# Side-chain swaps in an antibody against a carbohydrate-binding protein

The target was a carbohydrate-binding family 25 protein from Syntrophomonadaceae: MASEIRMQGGVVASPYPVNTGENLKIIYNGLLAQSGADRVFLHMGYGPSTHWASIHDQEMMRTDRGFETTLKVERPDRINFCFKDSANNWDNNNGMNWSV

The starting antibody Fv, with its heavy chain (HC) and light chain (LC) each numbered sequentially, was: VH: QVQLTESGPGLVAPSQSLSITCTVSGFSLARAYIHWVRQPPGKGLEWLVVIDLQDRSYYNSALKSRLSISKDNSKSQVFLKMNSLQTDDTAMYYCARLGNYGYWGQGTTLTVSS VL: DIELTQSPATLSVTPGDSVSLSCRASQSISYYLHWYQQKSHESPRLLIKYATTLQSGIPSRFSGSGSGTDFTLSINSVETEDFGMYFCQQGSDYPYTFGGGTKLEIK

Here is the predicted structure of the unmutated complex.
Amino acid sequence: MASEIRMQGGVVASPYPVNTGENLKIIYNGLLAQSGADRVFLHMGYGPSTHWASIHDQEMMRTDRGFETTLKVERPDRINFCFKDSANNWDNNNGMNWSV
Amino acid sequence: QVQLTESGPGLVAPSQSLSITCTVSGFSLARAYIHWVRQPPGKGLEWLVVIDLQDRSYYNSALKSRLSISKDNSKSQVFLKMNSLQTDDTAMYYCARLGNYGYWGQGTTLTVSS
Amino acid sequence: DIELTQSPATLSVTPGDSVSLSCRASQSISYYLHWYQQKSHESPRLLIKYATTLQSGIPSRFSGSGSGTDFTLSINSVETEDFGMYFCQQGSDYPYTFGGGTKLEIK
């Protein structure tokens, strides 16, 4: 039995809530996916929404639901993220980003 | 229903400039990447340029100095310009949504001839 | 720029034959490879996206395989409407590029 959170801007995260050591699946079907981007990356970091730590990019896989990826949650902090494509277009949820 | 339609001058003399327009419908141009692709008679497809969501452009390396692209979201139009035309620029010119979408216009023929 | 090499340049077959068309990239493009069909006097039509995903409305006799640098388009039991040109296109890096094409023609 899996639970998930559906967020505005075409994002789904599962499981929700997620614990340190678990795998978190992110599905993105927002602006970049709908506009025709071929390559999309998850841009993520831990901690306060104003100061992200351990920032990295993770390439996502195109599926019939949009773009998907799975990450292992390594810290008991808030996970902040947004998306970019190979042309350096960003979808940052109108500046709010996403957090879980 | 998604539609892309190219329009251009048809026949142009060498050394002059090309201006062609892609008119789109069935989707918001402001939320779409639009590509231009050309095809000389009897030959293959050559990718030219893309305009992205923020009006940034990425060009074919060999043609970069002669190409420019722009758009007007309110008119649902994308504009391709090419300078210094030569006879080997004779081709069918397509606008398209590539990749996941695969929507192509019918193309417009450009003939560069004296 | 990423070069795509398609082979063979021309493939002559009889309807009912099964065929494979090759596309090789000059460097890894992961799975960012799309296949198009172009019949005489028509615009290209998307067949396969992301190397293996069949586009909606395309007959199941078409399939795609491969990743990295070597990709294949397969047509199981060629039909008369399948004759024409086939192009691969990479969407991994700008500038985007097309392969030179394979002409599928009746024997």

Every structure and binding effect described here was predicted by computation, and none was measured.

## The HC CDR3 beside target Q34 and G36

The first variant swapped Y to L at position 101 of the HC. The tyrosine had hydrogen-bonded to the backbone of target Q34 and rested against target Q34 and G36. This variant scored above the starting design and became the reference, the design on which further swaps were made and judged.

HC L101 kept only the packing against target G36. Elsewhere, HC L53 gained contact with target N89, HC D52 lost its hydrogen bond to that residue, and HC N100 eased off target R62. These contacts did not readily explain the gain, though a smaller side chain may have let the loops settle better.

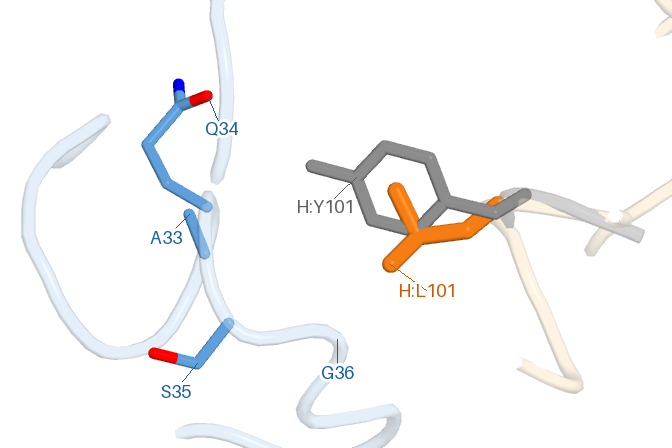
HC Y to L at position 101, with the old side chain gray, the new one orange, and target Q34, S35 and G36 blue. Each close-up shows one of several predicted models, with close polar atoms joined by dashes; the text counts only contacts that most of the models share.

## The LC CDR1 along target E59 to R62

In the LC, Y32 lay against target R39 and E59 and hydrogen-bonded to the latter. When a variant swapped Y to K at position 32, computed binding went down sharply. The model could not place this antibody reliably, so its contacts were unknown. Lysine might have paired with target E59, but it probably suffered from losing the ring and bringing a positive charge near target R39.

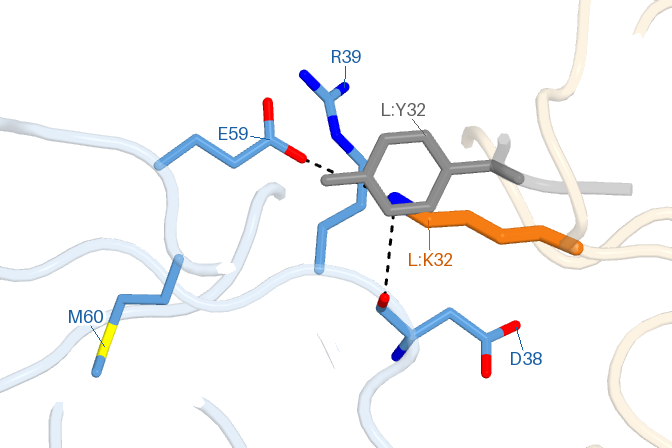
LC Y to K at position 32, near target D38, R39 and E59.

Next door came Y to D at position 31 of the LC, where the tyrosine touched target M61 and hydrogen-bonded to the backbone of target M60 and R62. The predicted effect was strongly negative, and no dependable structure emerged. One possible cause was the new negative charge, which is costly to strip of water and may have been repelled by target E59.

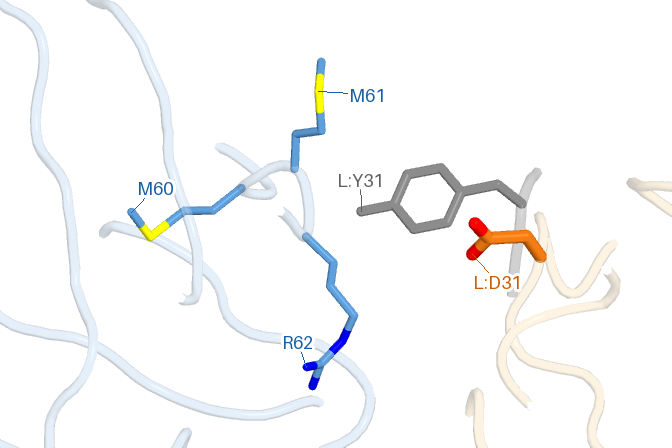
LC Y to D at position 31, near target M60, M61 and R62.

Another variant swapped Y to H at position 32 of the LC, again replacing the ring that met target R39 and E59. It scored about level with the reference, which was retained. Histidine still leaned on target R39 and hydrogen-bonded to target E59, suggesting that a flat, polar ring supplied what lysine could not.

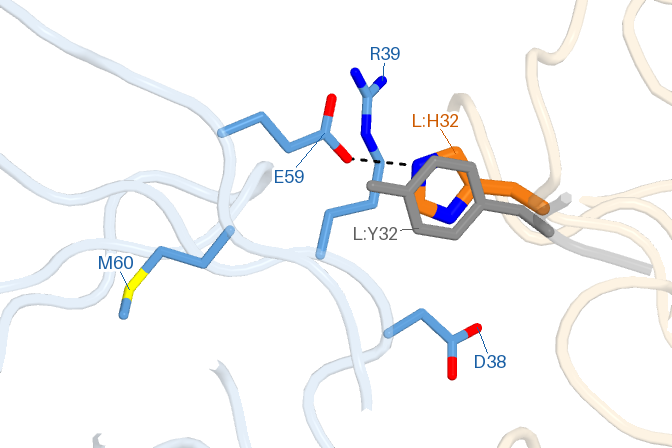
LC Y to H at position 32, with target R39 and E59.

## Both CDR3 loops around target D38 and R62

HC N100 only grazed target A33, G36, A37, D38 and R62. Swapping N to S at position 100 left computed binding essentially unchanged, and the reference stood. Serine brushed just target D38 and R62, while HC D52 regained its bond to target N89 and LC Y94 met target A87. The asparagine had apparently contributed little.

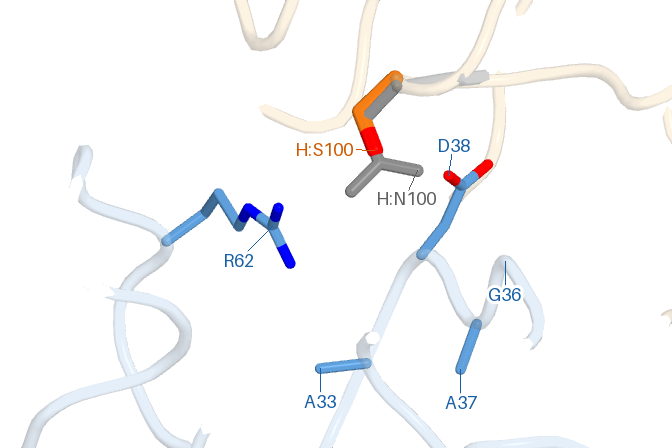
HC N to S at position 100, among target A33, D38 and R62.

The same loosely engaged HC residue was then swapped from N to R at position 100. By the model, this variant was about as likely to bind as the reference, and it was not kept. Arginine hydrogen-bonded to the backbone of target A33 and A37, and its own backbone bonded to target D38. It also lay against target R62, where repulsion between like charges may have cancelled the benefit.

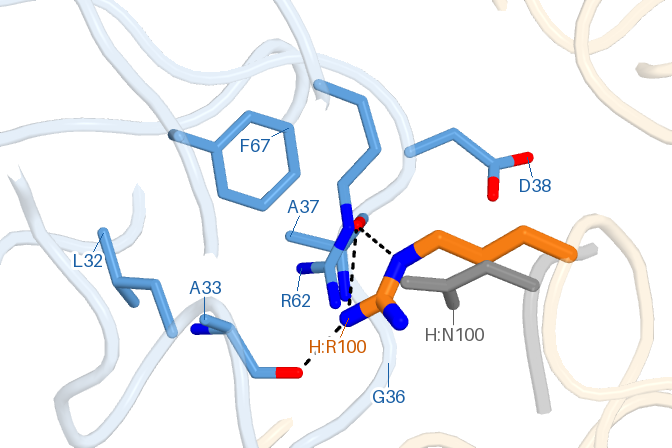
HC N to R at position 100, among target A33, A37, D38 and R62.

In the LC CDR3, a variant swapped G to K at position 91, where glycine made only glancing contact with target D38 and R39. The swap was computed to be unfavorable. Lysine packed against target D38 and formed a salt bridge with it, but LC Y50 lost its packing there. That aspartate had partners from the outset in LC H34, Y50 and Y96, so a long newcomer probably crowded an already satisfied site.

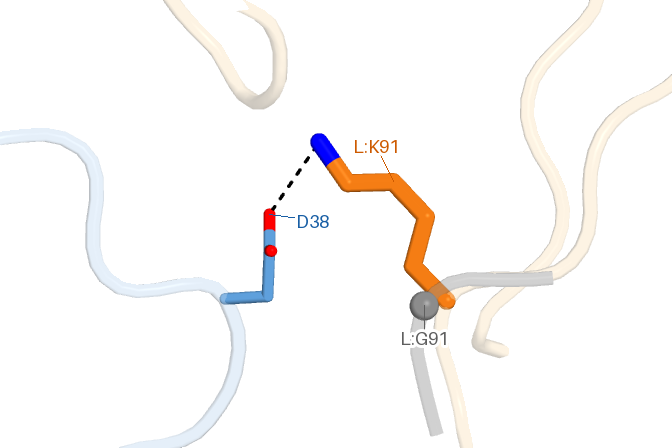
LC G to K at position 91, beside target D38.

## The HC loops across target S35, R62 and N89

R56, in the HC CDR2, hydrogen-bonded to the backbone of target A87 and N88. The predicted effect of swapping R to Y at position 56 was roughly neutral, so arginine stayed. Tyrosine found no lasting partner on the target, which suggested that those backbone bonds were dispensable in this reference.

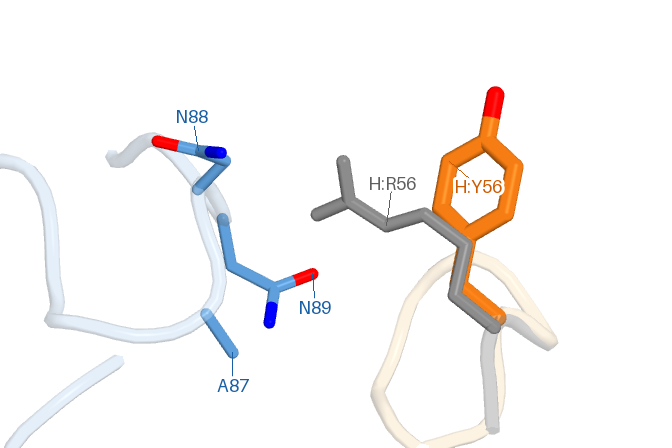
HC R to Y at position 56, near target A87, N88 and N89.

In the HC CDR1 came Y to Q at position 33. The tyrosine covered target S35, G36 and A37, hydrogen-bonded to target D85 and N89, and shared a backbone-to-backbone bond with target S35. Computed binding held about steady, and the reference remained. Glutamine kept the bonds to target S35 and D85 but gave up the ring's packing. HC D52 picked up a bond to target N89, perhaps offsetting the losses.

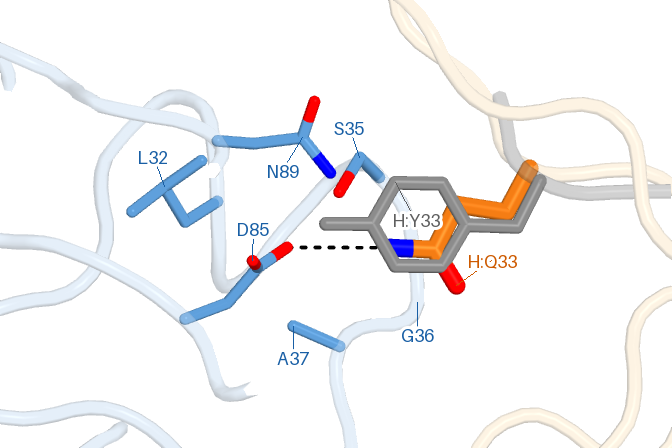
HC Y to Q at position 33, with target S35, A37, D85 and N89.

Back in the HC CDR3, a variant swapped N to Y at position 100, replacing the asparagine that skimmed target D38, R62 and nearby residues. Computed binding went up, and this variant, carrying HC Y100 and L101, became the reference.

The new ring rested on target R62. HC D52 bonded to target N89 and LC Y94 touched target A87, but serine had brought both of those contacts without benefit. The likelier cause was therefore the ring itself, since an aromatic face can attract an arginine's positive charge where a second arginine would repel it.

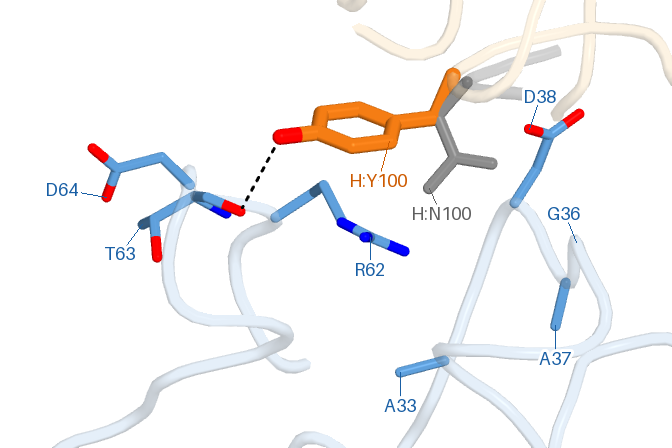
HC N to Y at position 100, near target D38, R62, T63 and D64.

A swap of A to L at position 32 of the HC enlarged a CDR1 residue that scarcely reached target S35. The variant scored far below the reference and gave no trustworthy binding geometry. Alanine's faint contact could not explain this, but leucine may have been too bulky for the loop to keep its shape.

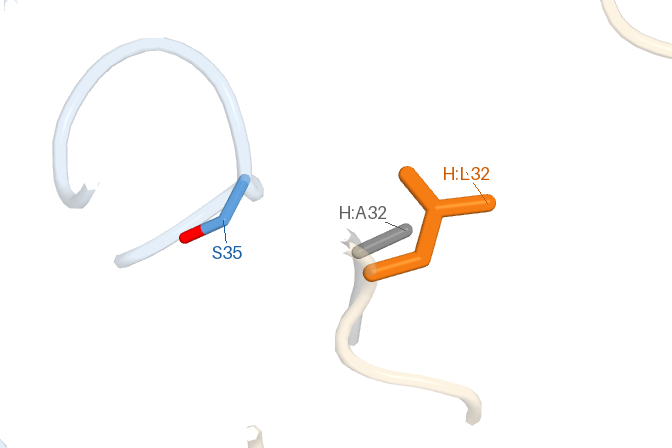
HC A to L at position 32, beside target S35.

The swap of R to Y at position 56 of the HC was then repeated on the current reference, where arginine bonded to target N89 as well as to the backbone of target A87 and N88. This time the variant was far less likely to bind, by the model, and its placement was uncertain. The arginine may have mattered more once it engaged target N89. A swap tolerated in one design could evidently be costly in a close relative.

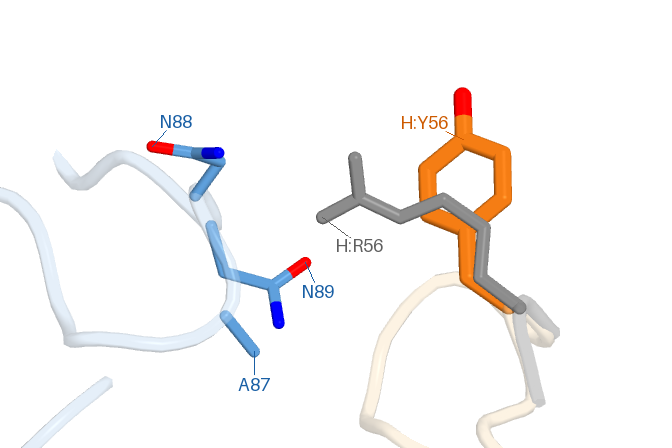
HC R to Y at position 56, overlaid on the earlier design's pose, with target A87, N88 and N89.

Next, Y to E at position 100 of the HC replaced the ring lying on target R62 with an acid. This was computed to be highly unfavorable, leaving no reliable complex to inspect. A salt bridge with target R62 was conceivable, but target D38 and D64 were also nearby. Because small, neutral residues had been tolerated here, the negative charge probably did harm beyond the loss of the ring.

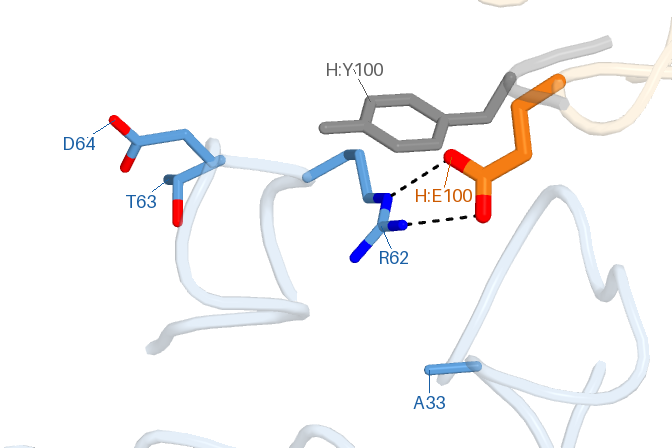
HC Y to E at position 100, near target R62, T63 and D64.

In the HC CDR2, D52 touched target N89 and hydrogen-bonded to it. A variant swapped D to F at position 52. It scored far above the reference and took its place.

Phenylalanine packed against target A87 and N89. Meanwhile, HC R56 lost its bond to the backbone of target N88, and HC Y58 lost both its bond and its packing at target A87. Covering this uncharged patch with a nonpolar ring, and no longer burying an acid against it, probably outweighed the lost hydrogen bonds.

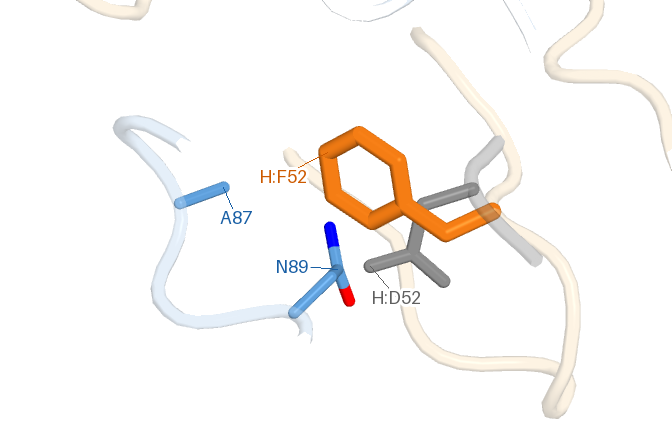
HC D to F at position 52, with target A87 and N89.

## The CDR1 tyrosines at target M61 and S35

LC Y31 now touched target M61 and bonded to the backbone of target R62. Swapping Y to I at position 31 made no clear difference to computed binding and was not carried forward. Isoleucine held no consistent contact with the target. Although the reference had changed in between, this suggested that aspartate's earlier penalty came more from its charge than from the missing tyrosine.

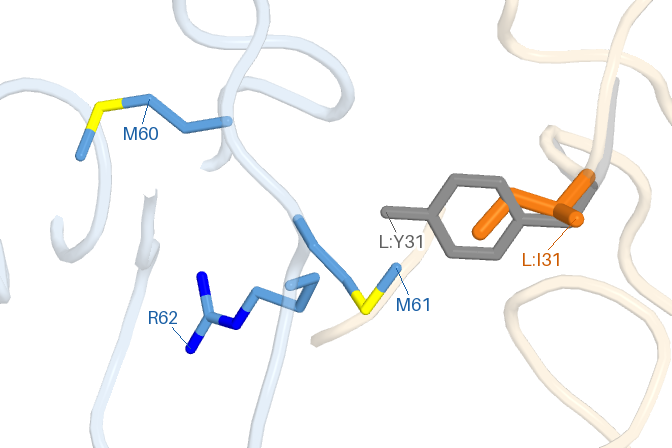
LC Y to I at position 31, alongside target M60, M61 and R62.

Swapping Y to F at position 33 of the HC removed the hydroxyl that bonded to target D85 and N89, leaving the ring that covered target S35 to A37. The variant scored about even with the reference, which stayed in place. Phenylalanine preserved that packing and the backbone bond to target S35, and also lay against target N89. Together with the glutamine variant, this implied that either a ring or a polar group could serve here.

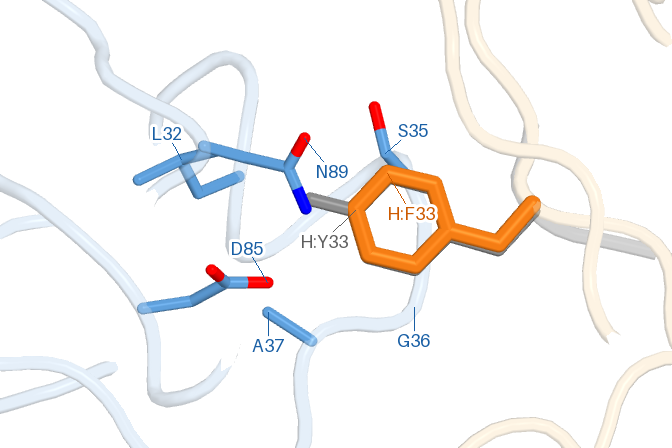
HC Y to F at position 33, with target S35, G36, A37, D85 and N89.

## The whole interface

The best design combined three HC swaps: Y to L at position 101, N to Y at position 100 and D to F at position 52. It scored far above the starting antibody, and its interface was predicted with confidence.

Its sequence was: VH: QVQLTESGPGLVAPSQSLSITCTVSGFSLARAYIHWVRQPPGKGLEWLVVIFLQDRSYYNSALKSRLSISKDNSKSQVFLKMNSLQTDDTAMYYCARLGYLGYWGQGTTLTVSS VL: DIELTQSPATLSVTPGDSVSLSCRASQSISYYLHWYQQKSHESPRLLIKYATTLQSGIPSRFSGSGSGTDFTLSINSVETEDFGMYFCQQGSDYPYTFGGGTKLEIK

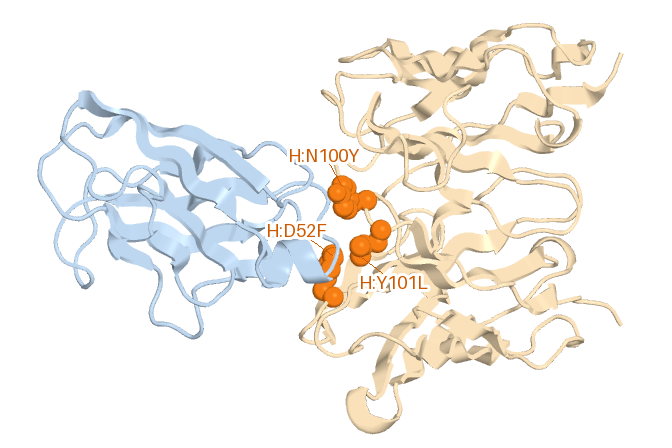
The whole final complex, with the target pale blue, the antibody pale orange and the side chains that differ from the start as orange spheres.

Against this target, the predictions favored a nonpolar ring at HC 52 over target A87 and N89, a tyrosine at HC 100 against target R62, and leucine over tyrosine at HC 101. They also favored keeping a polar ring at LC 32 by target R39 and E59, and arginine at HC 56 once HC Y100 was present. In the best model, LC H34, Y50 and Y96 held target D38, LC D93 paired with target R39, and HC R97 bonded to the backbone of target Q34 and S35, though none of these antibody residues was varied.

HC 33 and LC 31 tolerated the uncharged replacements tried. The predictions argued against acids at LC 31 and HC 100, lysine at LC 32 and LC 91, and added bulk at HC 32. Overall, they rewarded well-placed, uncharged packing more than extra hydrogen bonds or salt bridges.